# Interface replacements in an antibody Fv designed against a PASTA domain-containing protein

## The starting complex

The starting design was an antibody Fv that sat across a helix and neighbouring loops of a PASTA domain-containing protein from Microbacteriaceae. All structures and binding effects were computed, not measured.

Target: MGGAVDSGIENLKGTAQKAVEDAAGEALNGAGITTDGTLPASFPAEVPLVPGTTRGGGAGPDGTGWVAQITVSGADQFAVAQRQLEAAGYTASGVDTDAESGFGTFTGAAYRVVLTVSTDSEGQAIATYVVTSV

Starting design: VH: EVQLQQFGAELVKPGASVKISCKASGYQLTNYLLDWVKQSHGKSLEWIGDIETGSRSRVYNQKFKGKATLTVDKSSSTAYMELRSLTSEDTAIYYCARYASPPLEHWGQGTSVTVSS VL: DIVMTQSPSSLSVSAGEKVTMSCKSSQSLTYNGTKSGLVAWYQQKPGQPPKLLISGTKRRQSGVPDRFTGSGSGTDFTLTISSVQAEDLAVYYCQNQWQDPFTFGAGTKLELK

Modelled complex:
Amino acid sequence: MGGAVDSGIENLKGTAQKAVEDAAGEALNGAGITTDGTLPASFPAEVPLVPGTTRGGGAGPDGTGWVAQITVSGADQFAVAQRQLEAAGYTASGVDTDAESGFGTFTGAAYRVVLTVSTDSEGQAIATYVVTSV
Amino acid sequence: EVQLQQFGAELVKPGASVKISCKASGYQLTNYLLDWVKQSHGKSLEWIGDIETGSRSRVYNQKFKGKATLTVDKSSSTAYMELRSLTSEDTAIYYCARYASPPLEHWGQGTSVTVSS
Amino acid sequence: DIVMTQSPSSLSVSAGEKVTMSCKSSQSLTYNGTKSGLVAWYQQKPGQPPKLLISGTKRRQSGVPDRFTGSGSGTDFTLTISSVQAEDLAVYYCQNQWQDPFTFGAGTKLELK
């Protein structure tokens, strides 16, 4: 995949999987995603994150791209994350959800967010935010 | 433009059930979250829950689990809330509202439910 | 559940006065302590559904006059009306936009003297 990051993203529809992996690769531009329970200090405050346990994240070297990963209680938390982004002024497009996953793009004044919620092989739900500067 | 149509009033007996409708128009718009909100006698507002109209995924306020059931008939663009085992504490105005961008900008006019012996 | 506590329960002011009303949440309404939380403010006039004024703590909605300003962070949020007009007579509600259940405050009733 472009960017060659180990995101742990699984169980998305084929086009959604490629879309989020490509976005993450572009946002990180060679940087990796950590799983050390921390987010990059530069992660934009204007992007709300759904309640959960921080899995990790990454920041691209150009200061224009970020990834955040949050362990959440289930795939239904895509709707909570969407509500938060919309409350913060982001406009949704391309939202596609089912019982086990969600995908959508959210565009605000300063940032574009590609959001997924999907389960890993152990059944743990992960919300992944790929953020780029507009 | 989005419009949410709710109808007037329901007078029901204690112990019965009632099913309230919320008919959406604005067919250029796709799937959305639809919230249900209770207001007792023009007092505070209580969030009951939401339903995503495409997937029918639901989130309920725990206070209303077992009391309220949210459904959608996508072919008629109508959402429903069923309230069961009615008591006088269920007497209220019940609103549906669309959550999108902007969130909760569009509200129905409310359905007044009166539970009377 | 997040409890949203509004104060005062009512205000009586003269036209043209500045009013500020408070909404306090029982826990932070954001992840990682960002500058502002996720709080909505609604105006409700008798016999009408609520009307969204502000989303995301400070984002004024289209058609809402500039005299309405939202602010706050963490657990403390305010709605300010810089010069109250007769048409502003209503009950004002805040709402948690952070986490389900998306609870409302009990309201602040604004009256003119």
């Amino acid at each position: 995949m472009g960017g060659a990051v180990d995101s742990g993203i699984e169980n998305l529809k084929g086009t959604a999987q490629k879309a989020v992996e490509d976005a993450a690769g572009e946002a990180l531009n060679g940087a990796g995603i950590t799983t050390d329970g921390t987010l990059p200090a530069s992660f934009p405050a204007e992007v709300p994150l759904v309640p959960g346990t921080t899995r990790g994240g990454g920041a691209g070297p150009d200061g224009t791209g970020w990834v955040a990963q949050i362990t959440v209680s289930g795939a239904d938390q895509f709707a909570v994350a969407q509500r938060q982004l919309e409350a913060a002024g982001y406009t949704a497009s391309g939202v596609d959800t089912d019982a086990e996953s969600g995908f959508g793009t959210f565009t605000g004044a300063a940032y574009r967010v590609v959001l997924t919620v999907s389960t890993d092989s152990e059944g743990q739900a992960i919300a992944t935010y790929v953020v780029t500067s507009v | 433009e989005v419009q949410l149509q709710q109808f007037g009033a329901e007078l029901v007996k204690p112990g019965a059930s009632v099913k309230i409708s919320c008919k959406a128009s604005g067919y250029q718009l796709t799937n959305y979250l639809l919230d249900w909100v209770k207001q007792s006698h023009g007092k505070s507002l209580e969030w009951i829950g939401d339903i995503e109209t495409g997937s029918r995924s639901r989130v309920y306020n725990q206070k209303f689990k077992g009391k309220a059931t949210l459904t959608v008939d996508k072919s008629s663009s109508t959402a429903y809330m069923e309230l069961r085992s009615l008591t006088s504490e269920d007497t209220a105005i019940y609103y549906c509202a669309r959550y999108a961008s902007p969130p909760l900008e569009h509200w129905g006019q409310g359905t007044s439910v009166t539970v009377s012996s | 559940d997040i409890v949203m506590t509004q104060s005062p329960s009512s205000l009586s002011v003269s036209a043209g006065e500045k009013v500020t009303m408070s909404c306090k949440s029982s826990q932070s309404l954001t992840y990682n302590g960002t500058k502002s939380g996720l709080v909505a403010w609604y105006q409700q006039k008798p016999g009408q559904p609520p009307k969204l004024l502000i989303s995301g703590t400070k984002r004024r909605q289209s058609g809402v006059p500039d005299r309405f300003t939202g602010s706050g962070s963490g657990t403390d949020f305010t709605l300010t009306i810089s010069s109250v007009q007769a048409e502003d007579l209503a009950v004002y509600y805040c709402q948690n936009q952070w986490q389900d259940p998306f609870t409302f405050g009990a309201g602040t009733k604004l009256e003119l003297k």

Binder residues are marked HC (heavy chain) or LC (light chain), and unmarked residues belong to the target. Numbering is sequential along each chain and follows no antibody scheme.

Arg83, on the target helix, formed salt bridges with HC Asp35 and HC Asp50 and lay against HC Leu33, HC Tyr99 and LC Phe102. CDR-H3 and CDR-L2 met the end of the helix around Ala87, while CDR-L1 and CDR-L3 covered the loop containing Leu49 and Pro51. Each mutant was built on the running best, initially this design, and compared with it.

## CDR-L3 and the heavy-chain loops along the helix

The first mutant carried LC Leu38Phe/Trp98Tyr/Phe102Tyr. The leucine had touched Gln84, the tryptophan had covered Pro51 and bonded through its backbone to Gln84, and the phenylalanine had met Val80 and Arg83. With these replacements, the predicted hold on the target loosened greatly. LC Phe38 reached Pro48, Ala87 and Ala88, and LC Tyr102 bonded to Arg83, but LC Tyr98 disengaged and LC Ser55 lost its bond to Ala87. The added contacts apparently could not repay those lost.

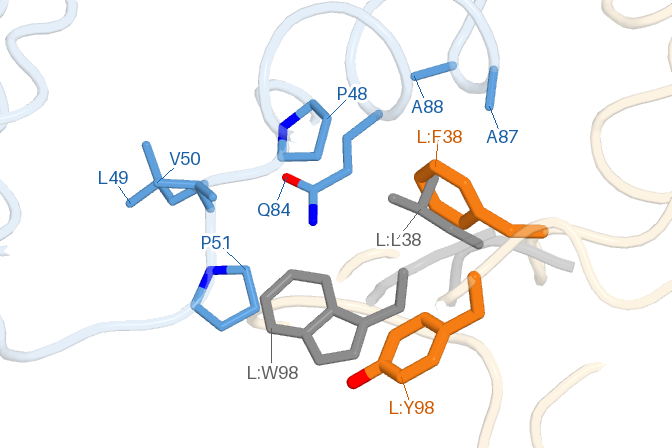
LC Leu38Phe/Trp98Tyr near Pro48, Pro51 and Gln84, with old side chains gray, new ones orange and target residues blue. Dashes in these pictures mark polar contacts in a single prediction; some don't hold up in repeat predictions, and the text doesn't count them.

HC Leu33Arg and LC Thr34Met/Trp98Glu replaced side chains resting on Arg83, Ala45 and Pro51, respectively. This mutant was predicted to bind far more weakly. HC Arg33 met Ala79 instead of Arg83, and LC Glu98 kept the backbone bond to Gln84 but left Pro51. Charge repulsion near Arg83 and loss of aromatic cover on the proline may both have contributed.

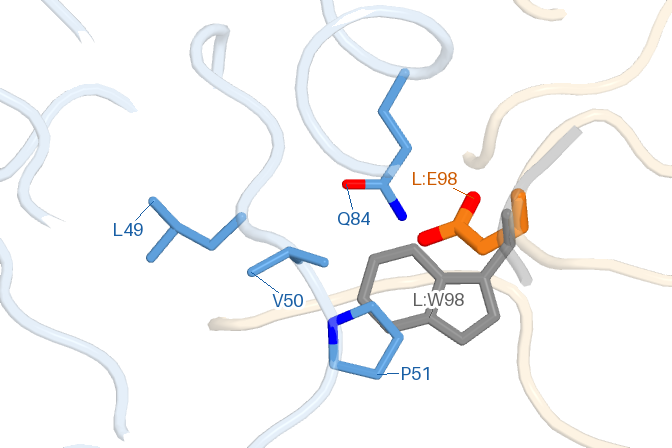
LC Trp98Glu beside Pro51 and Gln84.

In HC Ser101Thr/Pro103Asp with LC Asp100Glu, the serine had bonded to the Tyr90 backbone, the proline had lain against Glu86 and Ala87, and the original aspartate had grazed Gln77 and Val80. The computed outcome for engagement was a loss. LC Glu100 bonded to Gln77, but HC Thr101 traded the Tyr90 bond for contact with Glu86, and HC Asp103 made no lasting contact. A carboxylate probably suited the neighbourhood of acidic Glu86 poorly.

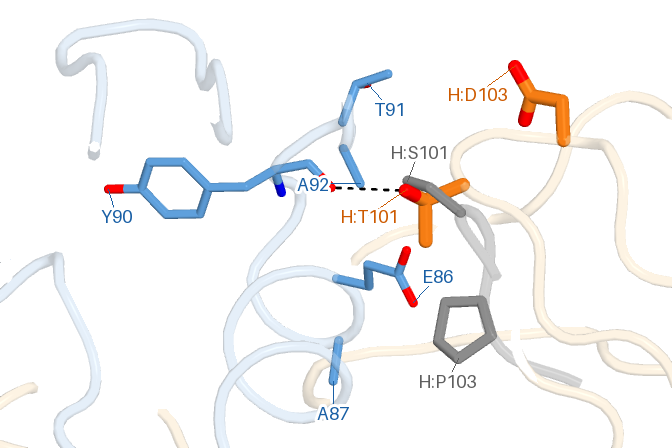
HC Ser101Thr/Pro103Asp beside Glu86, Ala87 and Tyr90.

HC Asp35Tyr/Asp50Glu and LC Leu38Ile altered the salt-bridge partners of Arg83 and the leucine against Gln84. When they were introduced, modelled binding became much looser. The Fv could not be placed reliably, so its new contacts were unknown. Removing one carboxylate and lengthening the other may have spoiled the arginine's pocket.

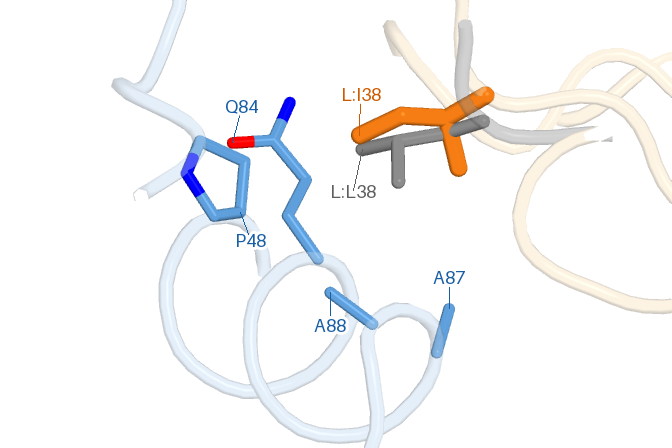
LC Leu38Ile among Pro48, Gln84, Ala87 and Ala88.

## Backbone contacts at the end of the helix

HC Ala100Leu and LC Asn32Phe/Ser55Asn changed residues that had brushed Glu86 and Leu49, along with a framework serine bonded to the Ala87 backbone. The predicted consequence for complex formation was a large loss. LC Phe32 settled against Leu39 and Leu49, but LC Asn55 touched Ala87 without bonding, and HC Tyr99 and HC Ser101 lost their bonds to the target backbone. Extra hydrophobic contact seemed a poor substitute for these directional interactions.

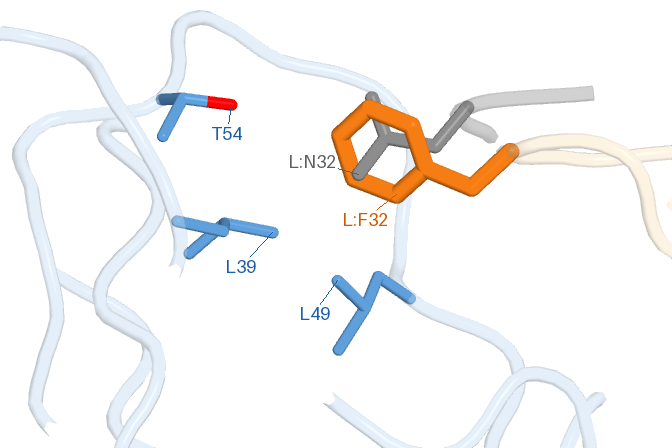
LC Asn32Phe beside Leu39, Leu49 and Thr54.

The next mutant combined HC Ser57Asn/Ser101Leu with LC Leu38Ser, at positions that had skimmed Asp76, bonded to Tyr90 and touched Gln84, respectively. Its computed grip on the target slackened sharply, and no dependable arrangement emerged. A leucine side chain cannot hydrogen-bond to Tyr90, and serine offers Gln84 less surface, so either could have contributed.

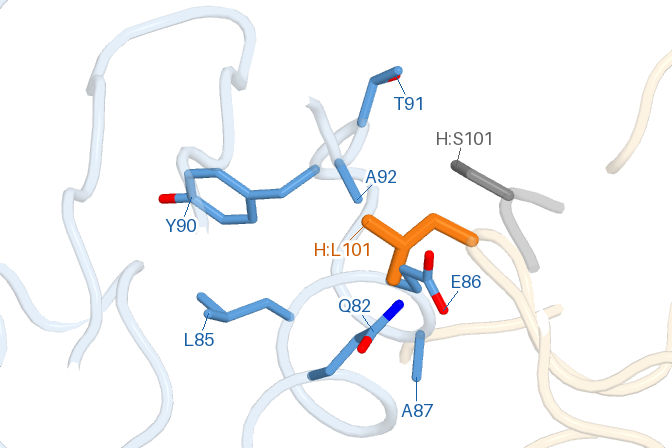
HC Ser101Leu near Glu86 and Tyr90, overlaid on the earlier design's pose.

## The Leu49 loop and the Arg83 pocket

HC Leu33Ile and LC Tyr31Phe/Trp98Arg replaced the leucine on Arg83, the tryptophan on Pro51 and a tyrosine that had touched Leu49 and Ile70 while bonding to Thr54. The set was predicted to weaken binding severely. HC Ile33 added Gln82, but LC Phe31 left Thr54 and Ile70 for Pro48, Pro51 and Gln84, and LC Arg98 lost Pro51. Bonds to Ala87 and Tyr90 also disappeared. The hydroxyl and the indole may both have helped to seat the Fv.

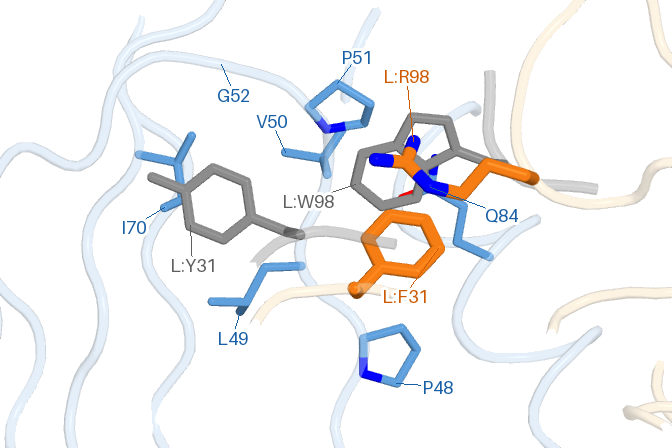
LC Tyr31Phe/Trp98Arg near Leu49, Pro51, Ile70 and Gln84.

In HC Tyr99Phe/Ser101Val with LC Phe102His, the tyrosine and serine had bonded to the backbones of Arg83 and Tyr90, and the original phenylalanine had adjoined Val80 and Arg83. The expected result for engagement was a large loss, with no trustworthy placement. Removing the hydroxyls while adding a polar ring beside Arg83 was a possible cause.

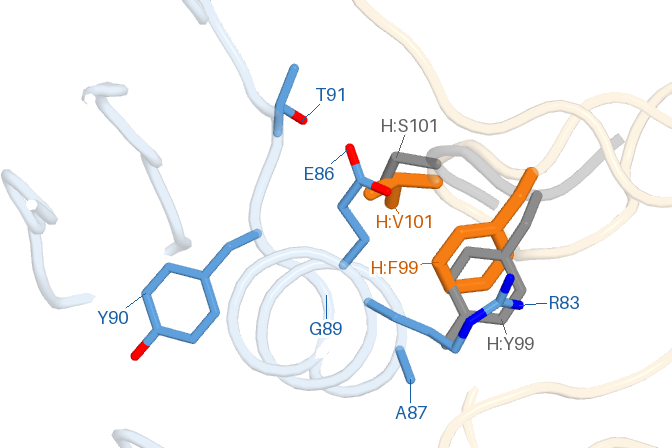
HC Tyr99Phe/Ser101Val beside Arg83, Glu86 and Tyr90.

HC Leu33Trp and LC Tyr31His/Asp100Tyr revisited the leucine on Arg83, the tyrosine bonded to Thr54 and the aspartate at the fringe of Gln77 and Val80. Introducing them gave tighter predicted binding, and this mutant became the running best. HC Trp33 spanned Ala79, Gln82 and Arg83, LC Tyr100 rested on Val80, and LC Leu38 gained Pro48. LC His31 retained Leu49, Ile70 and Thr54 and added a bond to the Val50 backbone. Broader aromatic cover of the helix and a ring with two bonding nitrogens plausibly helped, although their effects were not separated.

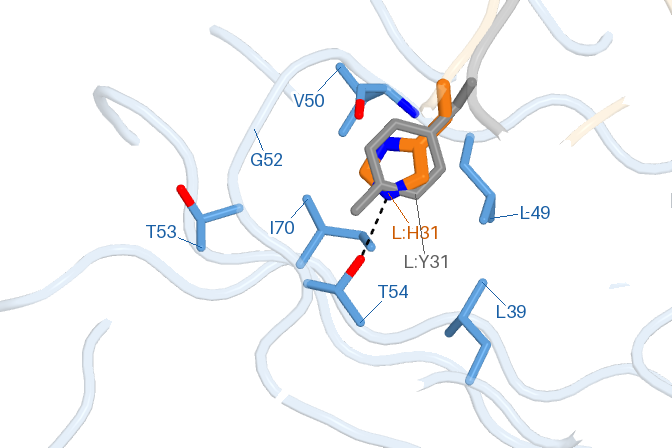
LC Tyr31His among Leu49, Val50, Thr54 and Ile70.

## Contacts from Arg83 to Ala87

HC Asn31Leu/Asp50Glu and LC Gly56Arg affected an asparagine without a stable partner, a salt bridge to Arg83 and a glycine bonded backbone to backbone with Ala87. Modelled complex formation suffered greatly, and the orientation of the Fv was uncertain. The close backbone approach may have left no room for arginine, and glutamate may again have been too long for the pocket.

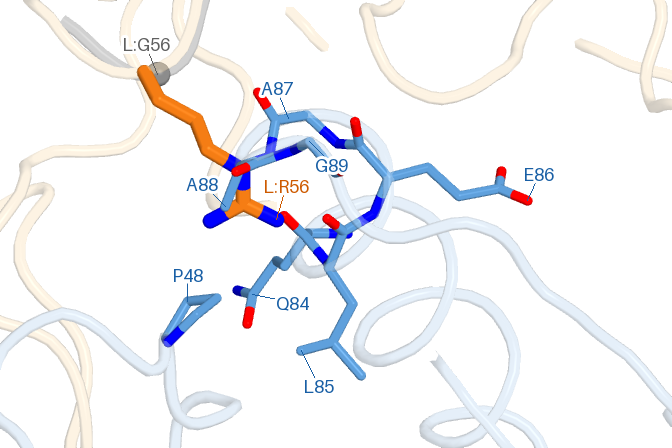
LC Gly56Arg near Ala87, Ala88 and Gly89, overlaid on the earlier design's pose.

HC Asp35Glu/Tyr99Trp and LC Leu38Phe enlarged partners of Arg83 and the leucine against Pro48 and Gln84. With them, the predicted hold became far weaker, and no reliable complex was obtained. Because each replacement kept its general chemical character, crowding was a reasonable explanation.

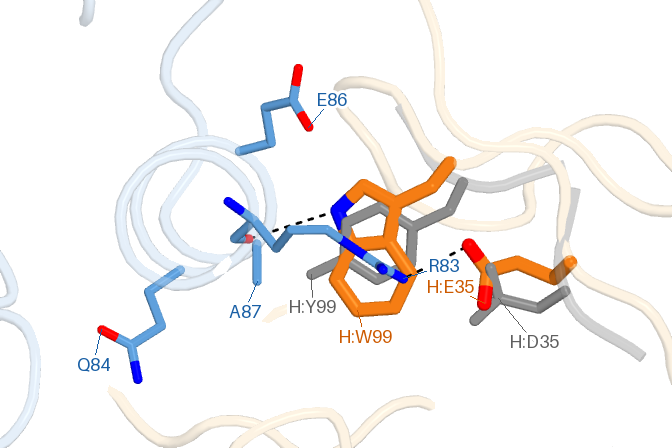
HC Asp35Glu/Tyr99Trp beside Arg83, Gln84 and Glu86.

In HC Tyr99Phe/Ala100Ser with LC Phe102Tyr, both original rings had flanked Arg83, the tyrosine also bonding to its backbone, and the alanine had just reached Glu86. Binding was predicted to remain about the same, and the running best was kept. Both new rings stayed on Arg83. The backbone bond vanished and HC Trp33 left Gln82, while LC Tyr100 gained a bond to Asp76. The HC Tyr99 hydroxyl thus appeared dispensable, or its loss was compensated.

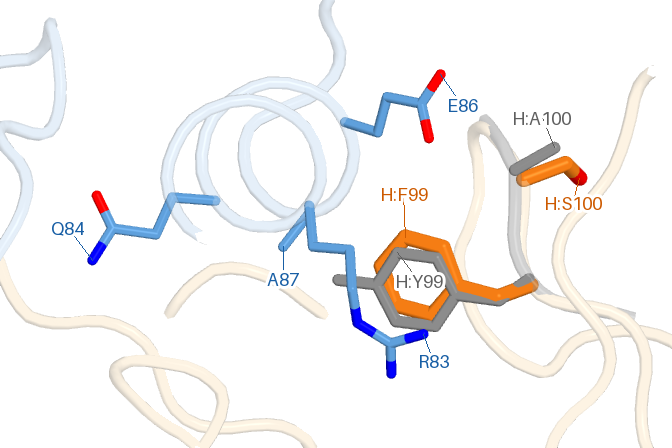
HC Tyr99Phe/Ala100Ser beside Arg83 and Glu86.

HC Tyr99Phe and LC Leu38Phe/Phe102Tyr repeated those ring exchanges around Arg83 and altered the leucine on Pro48 and Gln84. The computed outcome for engagement was a large loss, without a credible binding mode. This mutant differed from the preceding one only in carrying LC Leu38Phe and lacking HC Ala100Ser. Excess bulk at LC position 38 was therefore the likeliest cause.

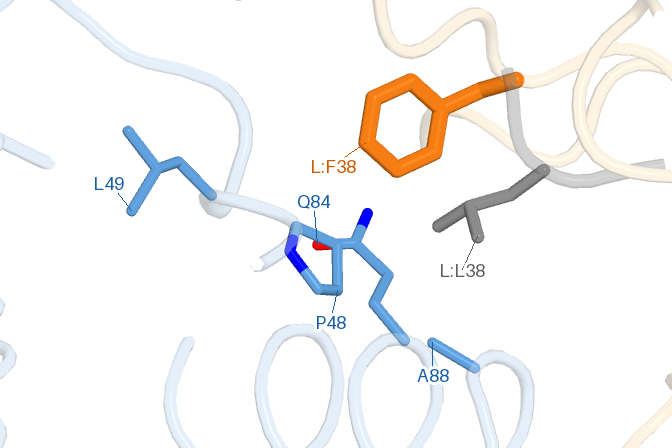
LC Leu38Phe among Pro48, Leu49, Gln84 and Ala88.

## CDR-L1, CDR-L2 and the target loops

HC Pro103Asp and LC Thr34His/Arg59Tyr replaced the proline on Glu86 and Ala87, a threonine now only glancing off Ala45, and an arginine along Ala88 and Gly89. Their introduction made modelled binding much looser. No new residue held a steady contact, and the Fv shifted, losing bonds to the Arg83 and Tyr90 backbones. HC Asp103 had disengaged before, consistent with repulsion by Glu86, though it was never tested alone.

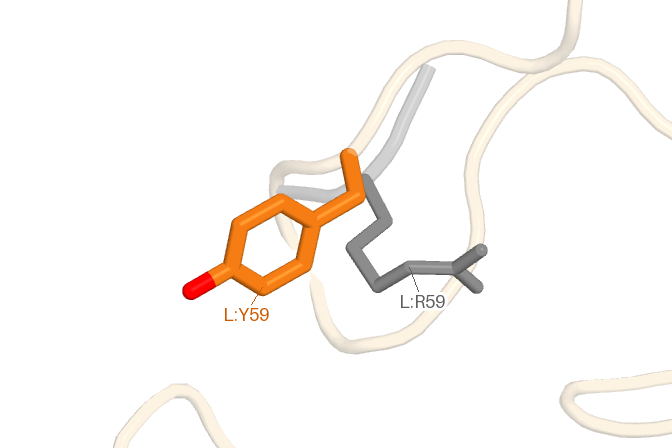
LC Arg59Tyr, with the old binder overlaid on the new pose and no target residue near enough to draw.

HC Trp33Phe and LC Thr34Gln/Gln99Asp changed the tryptophan across Ala79, Gln82 and Arg83, the threonine near Ala45 and a glutamine on Pro51. The predicted consequence for complex formation was a gain, and this mutant became the running best. HC Phe33 and LC Asp99 preserved their predecessors' contacts, whereas LC Gln34 lay against Leu49 and bonded to the Val47 and Leu49 backbones. The reach of its amide offered the most visible explanation, but the accompanying replacements could also have contributed.

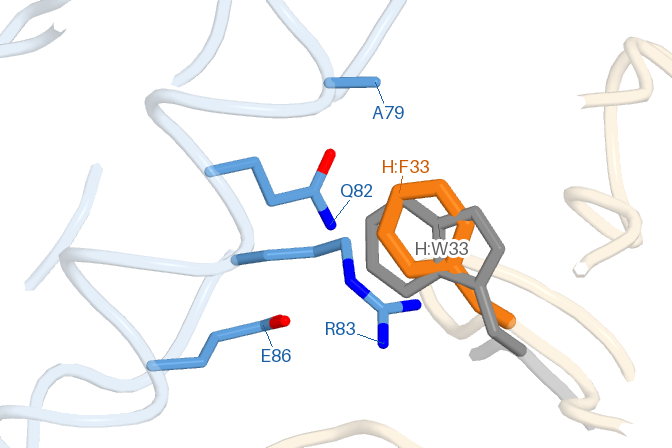
HC Trp33Phe beside Ala79, Gln82 and Arg83.

LC Leu38Ala/Ser55Thr/Arg59Pro altered the leucine on Pro48 and Gln84, the serine bonded to Ala87 and the arginine along Ala88 and Gly89. The predicted hold loosened drastically, and the position of the Fv was unresolved. Alanine may have left a cavity, while branched threonine and rigid proline could have distorted the surface meeting the helix end.

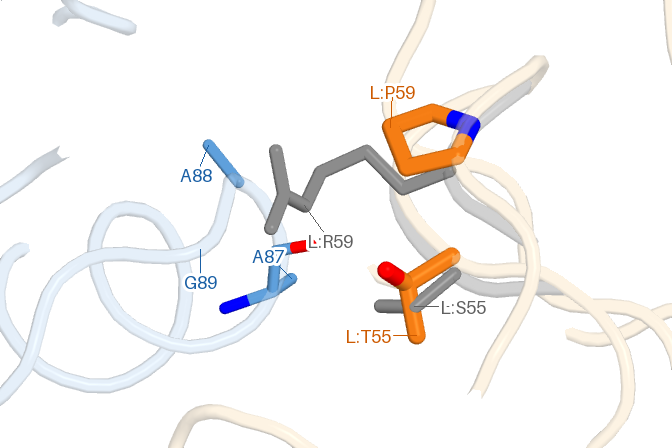
LC Ser55Thr/Arg59Pro near Ala87, Ala88 and Gly89, overlaid on the earlier design's pose.

## The interface as a whole

The best design overall carried HC Leu33Phe and LC Tyr31His/Thr34Gln/Gln99Asp/Asp100Tyr. It was predicted to bind better than the starting design, and its interface was modelled with confidence.

Final design: VH: EVQLQQFGAELVKPGASVKISCKASGYQLTNYFLDWVKQSHGKSLEWIGDIETGSRSRVYNQKFKGKATLTVDKSSSTAYMELRSLTSEDTAIYYCARYASPPLEHWGQGTSVTVSS VL: DIVMTQSPSSLSVSAGEKVTMSCKSSQSLTHNGQKSGLVAWYQQKPGQPPKLLISGTKRRQSGVPDRFTGSGSGTDFTLTISSVQAEDLAVYYCQNQWDYPFTFGAGTKLELK

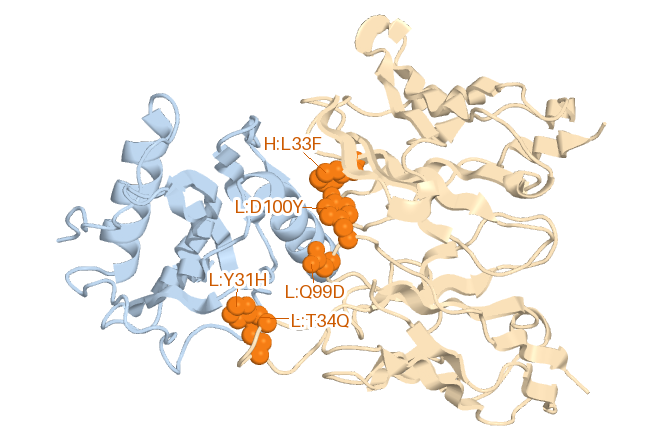
The final complex, with the target pale blue, the binder pale orange and side chains differing from the start as orange spheres.

Because replacements always came in groups, preferences at single positions remained inferences. The predictions favored enclosing Arg83 with short carboxylates at HC 35 and HC 50 and phenylalanine or tyrosine at HC 99 and LC 102, with further aromatic cover of the helix from HC 33 and LC 100. At the helix end, they favored small, closely fitting residues (HC Ser101, HC Pro103, LC Ser55 and LC Gly56) together with LC Arg59. Along the Leu49 loop, they favored LC Trp98 over Pro51 and side chains able to hydrogen-bond to the target backbone, namely LC His31 and LC Gln34.

The predictions disfavored every mutant that resized or reshaped LC Leu38, replaced LC Trp98, enlarged the aspartates around Arg83, altered the backbone-binding serines or put an acid at HC 103. Extra contacts were favored only when the existing network around the helix stayed largely intact.